User: What chemical problem does this site pose for a binder? The target is a YCII-related domain-containing protein from Candidatus Aeolococcus gillhamiae, possibly just one domain of it.

Target sequence: MKYMLLIRSPADTPVRREDMLPRHEKFIEATGRRGKLVDGAELADVTTATTLRRQGNDTIVTDGPHAETKEHLGGYYLIDCADLDEAIEIGRDVPLVDGATLEIRPLVEH

Starting minibinder, 85 residues: GIEEIRESLERISKLMEKALEEETEESKVEMLNAVKEFAEKYGLDALVRKVGRILSKPEPITRLEVVNIYYIFERNARLLIKELQ

Modelled complex:
Amino acid sequence: MKYMLLIRSPADTPVRREDMLPRHEKFIEATGRRGKLVDGAELADVTTATTLRRQGNDTIVTDGPHAETKEHLGGYYLIDCADLDEAIEIGRDVPLVDGATLEIRPLVEH
Amino acid sequence: GIEEIRESLERISKLMEKALEEETEESKVEMLNAVKEFAEKYGLDALVRKVGRILSKPEPITRLEVVNIYYIFERNARLLIKELQ
């Protein structure tokens, strides 16, 4: 089953990105050696976001993220594993700064 | 077939180790090009596009990008072998 591991960080992250990179390399290597890593990416800063919103028959395009969020999606991993228990096991190794969260969500299989 | 894919796994693994040891843009490009060629040959379109974007951006290739691309490639290569068995 495939799971999204969604990394959400506070707007004012106290740990520099460079300090986190070796920990992400270790996670990618460990998960990849098990054959479980499908994809992953770091997202650009939240100020680069564009939001599309449907309003009736129209689409409204605005600069920035969906309004009023205090946590921003910073990156993700896509993993392929046996079940949620394994996804949680893998997720425990994802590097998180203080105040960040990891949301584990299964993909819908069709 | 399978032997050719196994040879690609061995060669690209060595290119990844070289890229991480040397940390030069040239060694990272060499590894990414080898992955792209493999992905093109076996119809791995998403991987072709992902590598292409990394190669075309103005910023230098990062260690994280090298490691990430390698393990995505490795998984795809091993799945192809399993499919062919």
């Amino acid at each position: 089953m495939k799971y999204m591991l969604l990394i959400r960080s506070p707007a004012d992250t106290p740990v520099r990105r460079e300090d986190m990179l070796p920990r992400h390399e270790k996670f990618i290597e460990a998960t990849g050696r098990r054959g479980k890593l499908v994809d992953g990416a770091e997202l650009a800063d939240v100020t680069t976001a564009t939001t599309l919103r449907r309003q009736g028959n129209d689409t409204i395009v605005t600069d920035g993220p969906h309004a009023e969020t205090k946590e921003h999606l910073g990156g993700y991993y896509l993993i392929d594993c046996a079940d949620l228990d394994e996804a949680i096991e893998i997720g425990r190794d994802v590097p998180l700064v203080d105040g960040a969260t990891l949301e584990i969500r299964p993909l819908v299989e069709h | 077939g399978i032997e050719e894919i196994r040879e690609s796994l061995e060669r690209i693994s060595k290119l990844m180790e070289k890229a991480l040891e040397e940390e030069t843009e040239e060694s990272k490009v060499e590894m990414l090009n080898a992955v792209k060629e493999f992905a093109e040959k076996y119809g791995l379109d998403a991987l072709v596009r992902k590598v292409g974007r990394i190669l075309s951006k103005p910023e230098p290739i990062t260690r994280l990008e090298v490691v990430n691309i390698y393990y995505i490639f490795e998984r795809n290569a091993r799945l192809l072998i399993k499919e062919l068995q």

Advisor: The binder must cover a helix and a neighbouring strand that mix exposed charges with nonpolar surface, without stranding polar groups away from water. Structures and outcomes here all come from computational prediction, with no lab measurement.

The binder's fourth helix makes most of the starting contacts. Its R63, L64, V67 and Y71 lie along the target helix, from H24 to R33, while N68, I72 and R75 face the target's strand side, around V38, D39 and G40. K50 reaches that strand from the binder's third helix.

User: The first round is V67->F. What happens?

Advisor: The modelled interaction gets much weaker. Binder V67 rests against target I28. Phenylalanine also reaches E29, G32 and R33, but the binder sits differently, suggesting that the ring does not fit the original arrangement. More contacts need not mean a better fit.

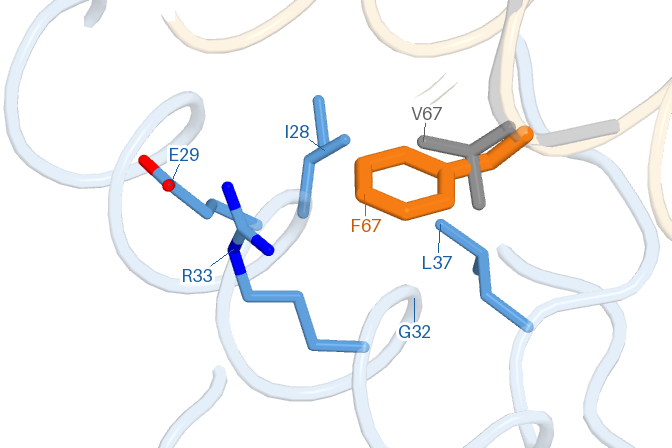
V67->F near target I28, E29, G32 and R33, with the old binder laid onto the new pose, the old side chain gray, the new one orange and target residues blue. Each close-up shows one of several predicted models, with close polar atoms joined by dashes; some don't hold up in repeat predictions, and the text doesn't count them.

User: What about K50->E?

Advisor: It is expected to hurt badly. Binder K50 forms a salt bridge with target D39 and a hydrogen bond to the G40 backbone. With glutamate, the model cannot place the binder reliably, plausibly because an acid now faces an acid.

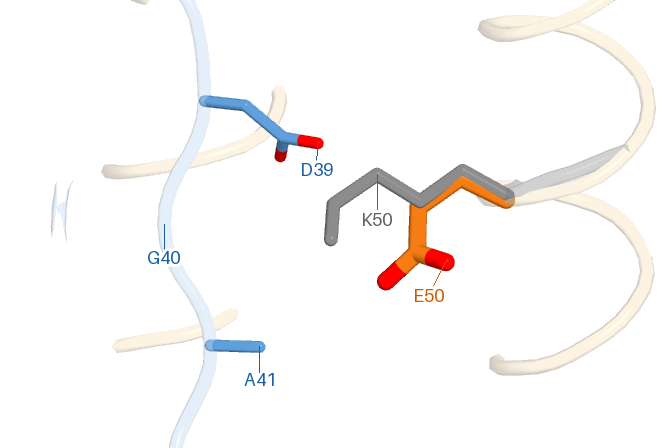
K50->E laid onto the earlier pose, beside target D39, G40 and A41.

User: And Y71->M?

Advisor: The predicted interaction weakens sharply. Binder Y71 lies across target E29, G32 and R33, where glycine's lack of a side chain leaves room for a broad ring. Methionine yields no dependable complex, perhaps because it offers neither that flat face nor a strongly polar tip.

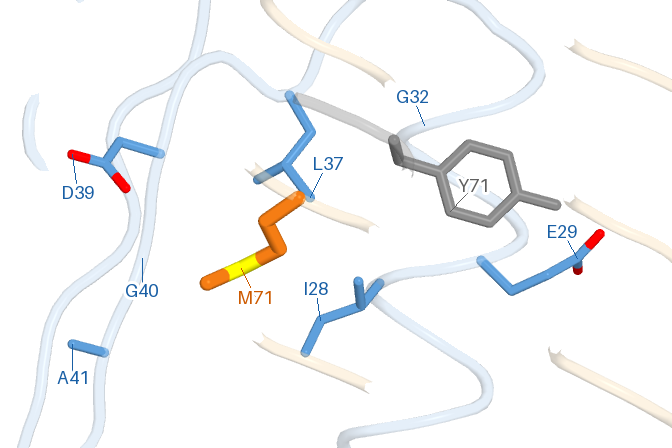
Y71->M with target I28, E29, G32 and nearby residues.

User: How does K50->R fare?

Advisor: This is expected to hurt greatly, and the binder's placement becomes uncertain. Arginine keeps the positive charge, so charge alone seems insufficient. Lysine's compact tip may fit between target D39 and the G40 backbone where a wide guanidinium group cannot.

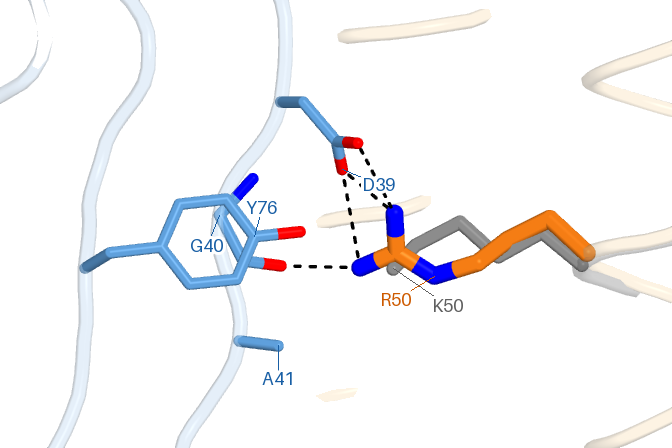
K50->R near target D39, G40, A41 and Y76.

User: What does Y71->F do?

Advisor: The modelled interaction gets weaker. Phenylalanine covers the same target residues, E29, G32 and R33, so the contacts do not explain the loss. The missing hydroxyl may suit these charged surroundings.

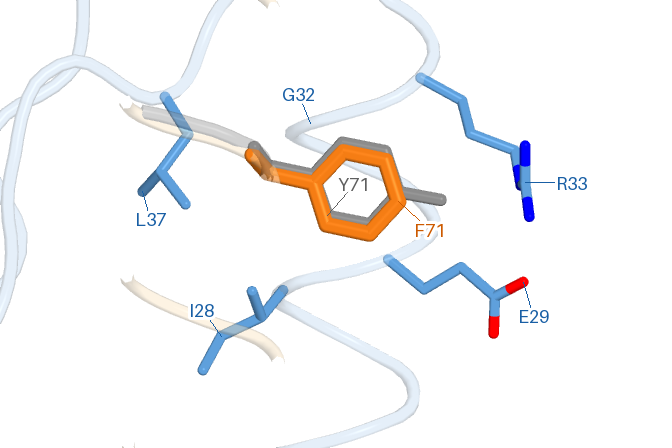
Y71->F beside target I28, E29, G32 and R33.

User: And R63->Y?

Advisor: It is expected to hurt severely. Binder R63 lies against target E25 and pairs with its charge. Tyrosine cannot make that salt bridge, a likely reason why no trustworthy arrangement emerges.

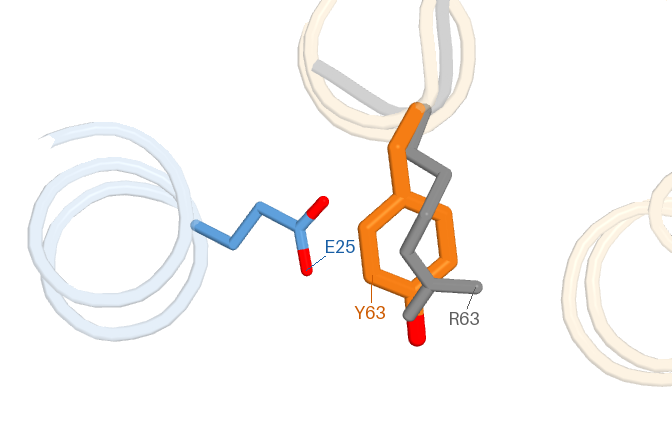
R63->Y laid onto the earlier pose, beside target E25.

User: What about I72->L?

Advisor: The modelled interaction gets far weaker. Binder I72 sits against target D39, and leucine leaves the docking unresolved. The two side chains are isomers, so the position of the branch may matter.

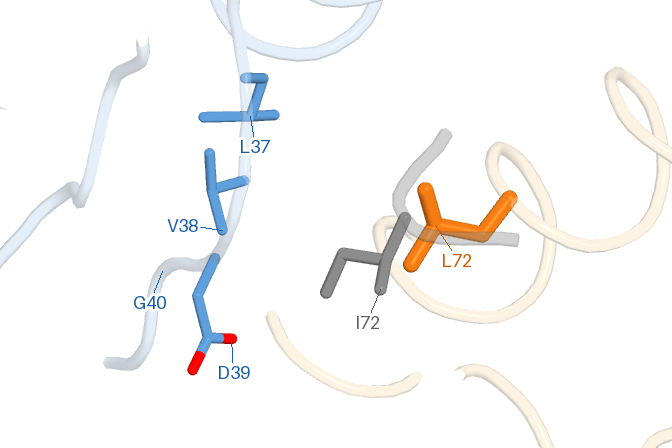
I72->L beside target L37, V38, D39 and G40.

User: And I72->T?

Advisor: This is expected to hurt heavily, again with no reliable complex. Threonine keeps the branch near the backbone but is smaller and polar. Taken with leucine, it suggests that the spot by target D39 needs both isoleucine's shape and its nonpolar bulk.

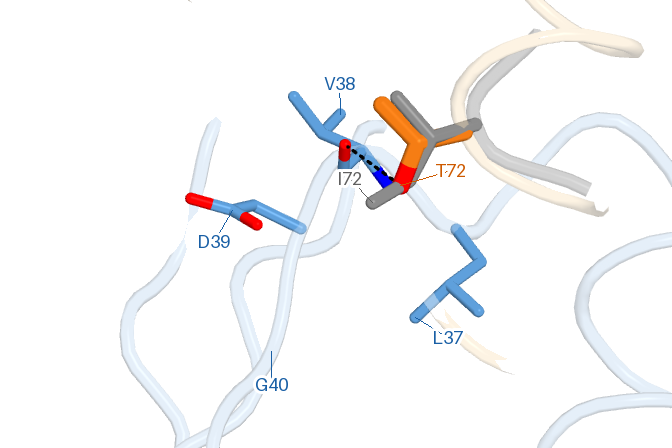
I72->T beside target L37, V38, D39 and G40.

User: How does K50->N do?

Advisor: The predicted interaction becomes much weaker, with no settled binding position. Asparagine is neutral and probably too short to replace lysine's links to target D39 and G40. The starting sequence remains the best design so far.

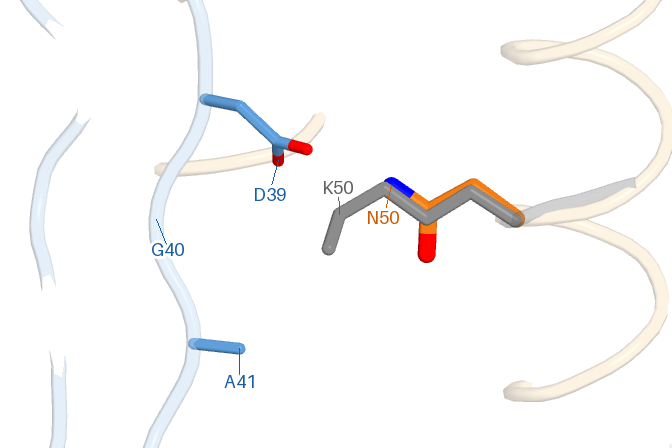
K50->N laid onto the earlier pose, beside target D39, G40 and A41.

User: What happens with N68->Y?

Advisor: It is expected to help, and is carried forward. Binder N68 only hydrogen-bonds to the target's G40 backbone. Tyrosine keeps that bond, adds one to D39 and nestles against I28 and G40, probably filling space between helix and strand.

Its neighbours adjust too. Binder L64 trades target E25 for L21, I72 trades D39 for L37, and K50 loses its bond to G40.

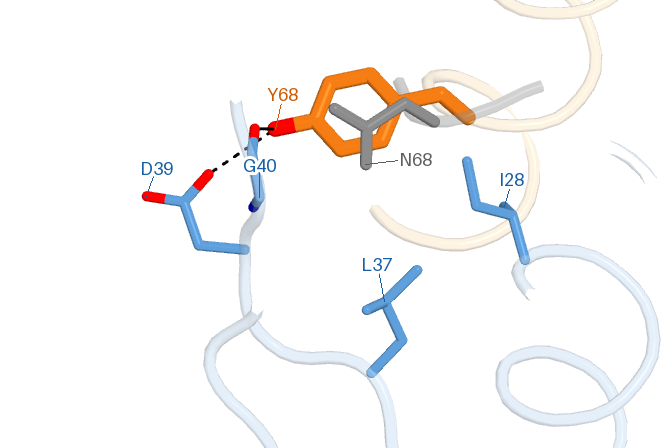
N68->Y among target I28, L37, D39 and G40.

User: Building on that, what about Y68->L?

Advisor: The modelled interaction gets stronger, making this the best design so far. Leucine still touches target I28 and G40 but gives up tyrosine's hydrogen bonds. Binder K50 regains the G40 backbone, L64 regains E25, and I72 returns from L37 to D39, although R63 no longer lies as closely against E25.

Nonpolar filling therefore seems more valuable here than hydrogen bonding, and leucine may supply it without crowding its neighbours.

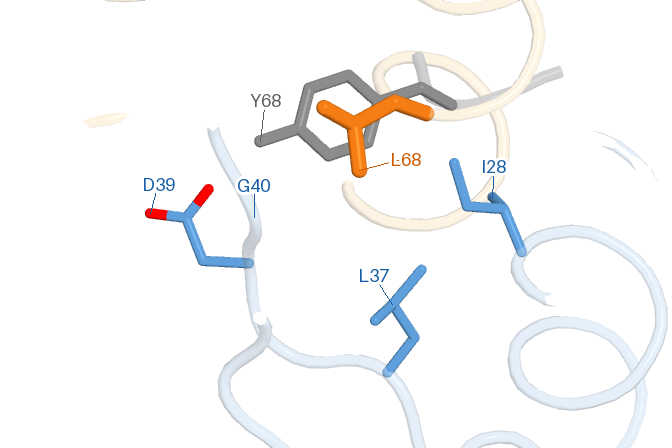
Y68->L among target I28, L37, D39 and G40.

User: What does T62->E do?

Advisor: This mutation is expected to help, so it joins L68 in the best design so far. Binder T62, in the loop before the fourth helix, has no lasting contact with the target. Glutamate forms a salt bridge with target R17, despite coming near the negatively charged E42, and binder R63 settles back against E25. The bridge may contribute, though simply replacing threonine could also matter.

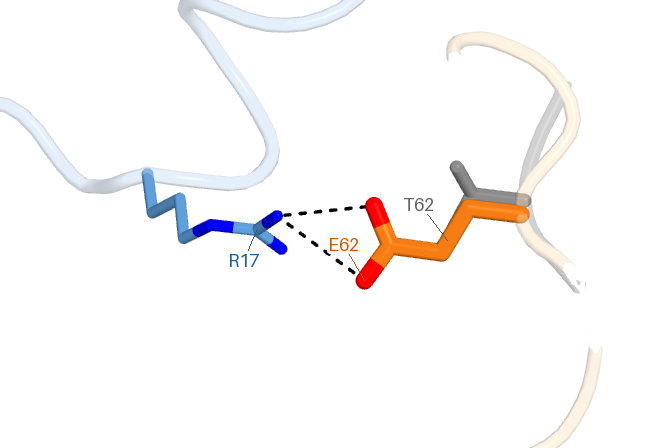
T62->E beside target R17.

User: And E74->P?

Advisor: The modelled interaction gets much weaker. Binder E74 only grazes target G32, and proline makes no lasting contact. However, proline lacks the backbone NH that a helix needs, so it probably distorts the fourth helix. Binder R63, I72 and R75 lose close contact with target E25, D39 and V38 respectively, and new contacts from K50 and Y71 do not compensate.

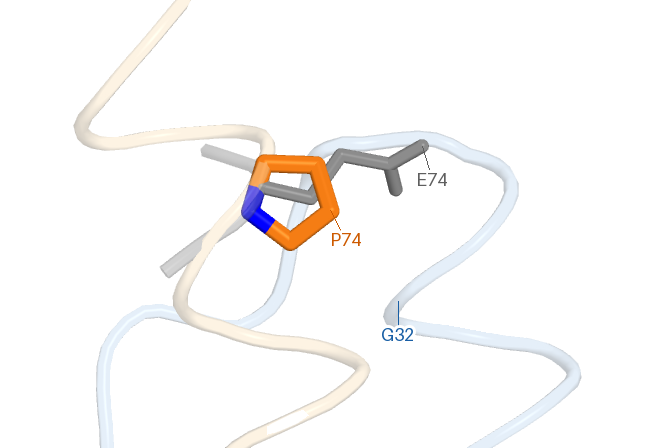
E74->P near target G32.

User: How does Y71->R fare?

Advisor: The predicted interaction is about unchanged, so Y71 stays. Arginine still covers target G32 and R33, reaches I28 and forms a salt bridge with E29, though it brings positive charge near R33. Its flat, polar end may stand in for tyrosine's ring and hydroxyl.

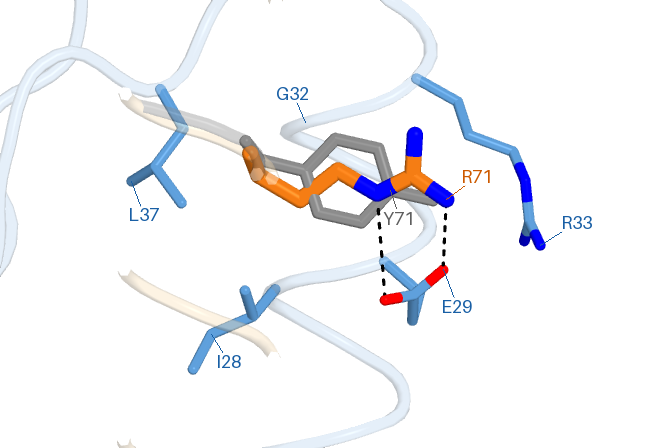
Y71->R beside target I28, E29, G32 and R33.

User: What about V67->I?

Advisor: It is expected to make little difference, and V67 is kept. In the best design so far, valine touches target E25 and I28, and isoleucine does the same. There appears to be room for one more carbon, though not for phenylalanine's ring.

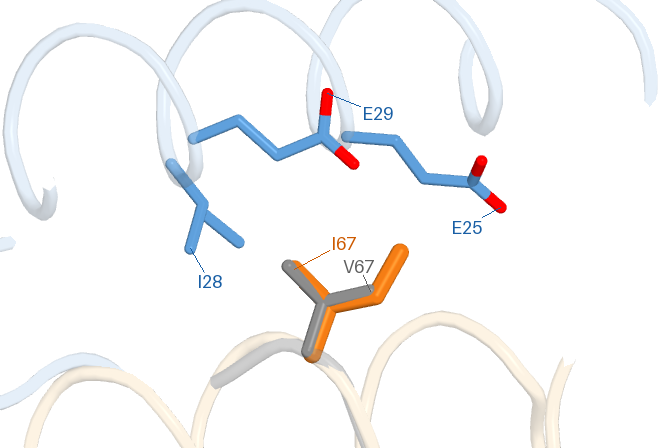
V67->I beside target E25, I28 and E29.

User: And Y71->K?

Advisor: This is expected to hurt, so tyrosine remains. Lysine touches target I28, E29 and G32, but loses R33 and lacks arginine's salt bridge. The pattern suggests that this position prefers a side chain both flat and polar, as tyrosine and arginine are, although methionine and phenylalanine are judged in an earlier design.

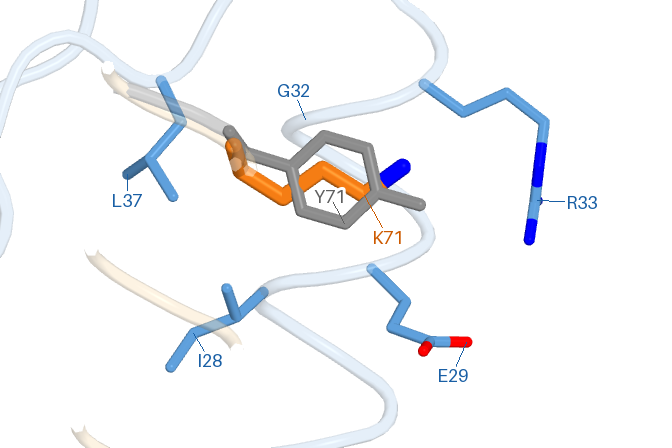
Y71->K beside target I28, E29, G32 and R33.

User: What does E62->Y do?

Advisor: The modelled interaction holds about steady, and E62 stays. Tyrosine only brushes target R17, losing the salt bridge but also removing the like charge near E42, while binder V67 gains contact with E29. Those effects may cancel, and the bridge is evidently not essential to the prediction.

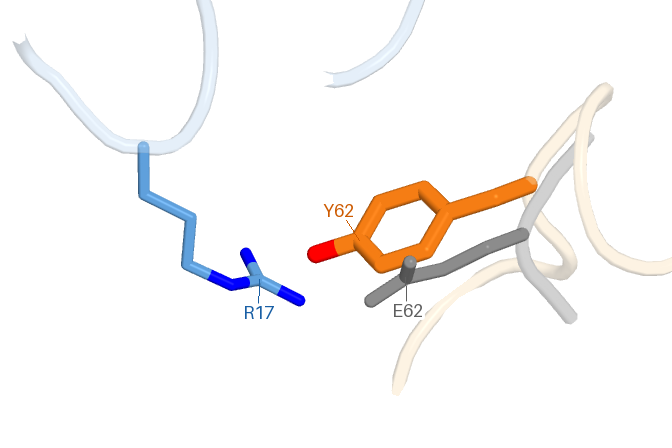
E62->Y beside target R17.

User: Which design is best overall?

Advisor: It is the starting binder with T62->E + N68->L. Its modelled interaction is much stronger than the start's, and its interface is predicted with confidence.

Final sequence: GIEEIRESLERISKLMEKALEEETEESKVEMLNAVKEFAEKYGLDALVRKVGRILSKPEPIERLEVVLIYYIFERNARLLIKELQ

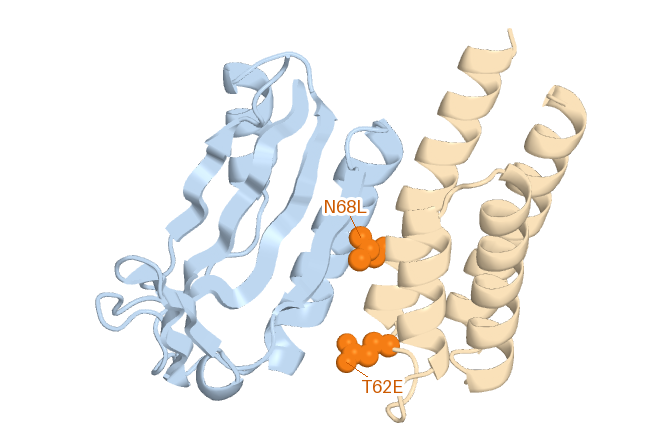
The final complex, with the target pale blue, the binder pale orange and the side chains that differ from the start as orange spheres.

User: So what does this target want from a binder?

Advisor: The predictions favor an intact helix with a closely fitted nonpolar centre and charged partners around it. On the binder, that means leucine at 68 against target I28 and G40, valine or isoleucine at 67, and isoleucine at 72 against D39. They favor lysine at 50 for target D39 and the G40 backbone, arginine at 63 for E25, and tyrosine or arginine at 71 over G32. At the edge, position 62 accepts glutamate or tyrosine near target R17.

Binder L64 also lies on the target helix, and R75 links to target G35, V38 and D80, but neither is varied, so their importance is untested.

The predictions argue against a large ring at 67, proline within the contact helix, and losing the positive charge at 50 or 63. They also disfavor methionine, phenylalanine or lysine at 71 and threonine at 72. Even conservative swaps, such as arginine at 50 or leucine at 72, are expected to hurt badly.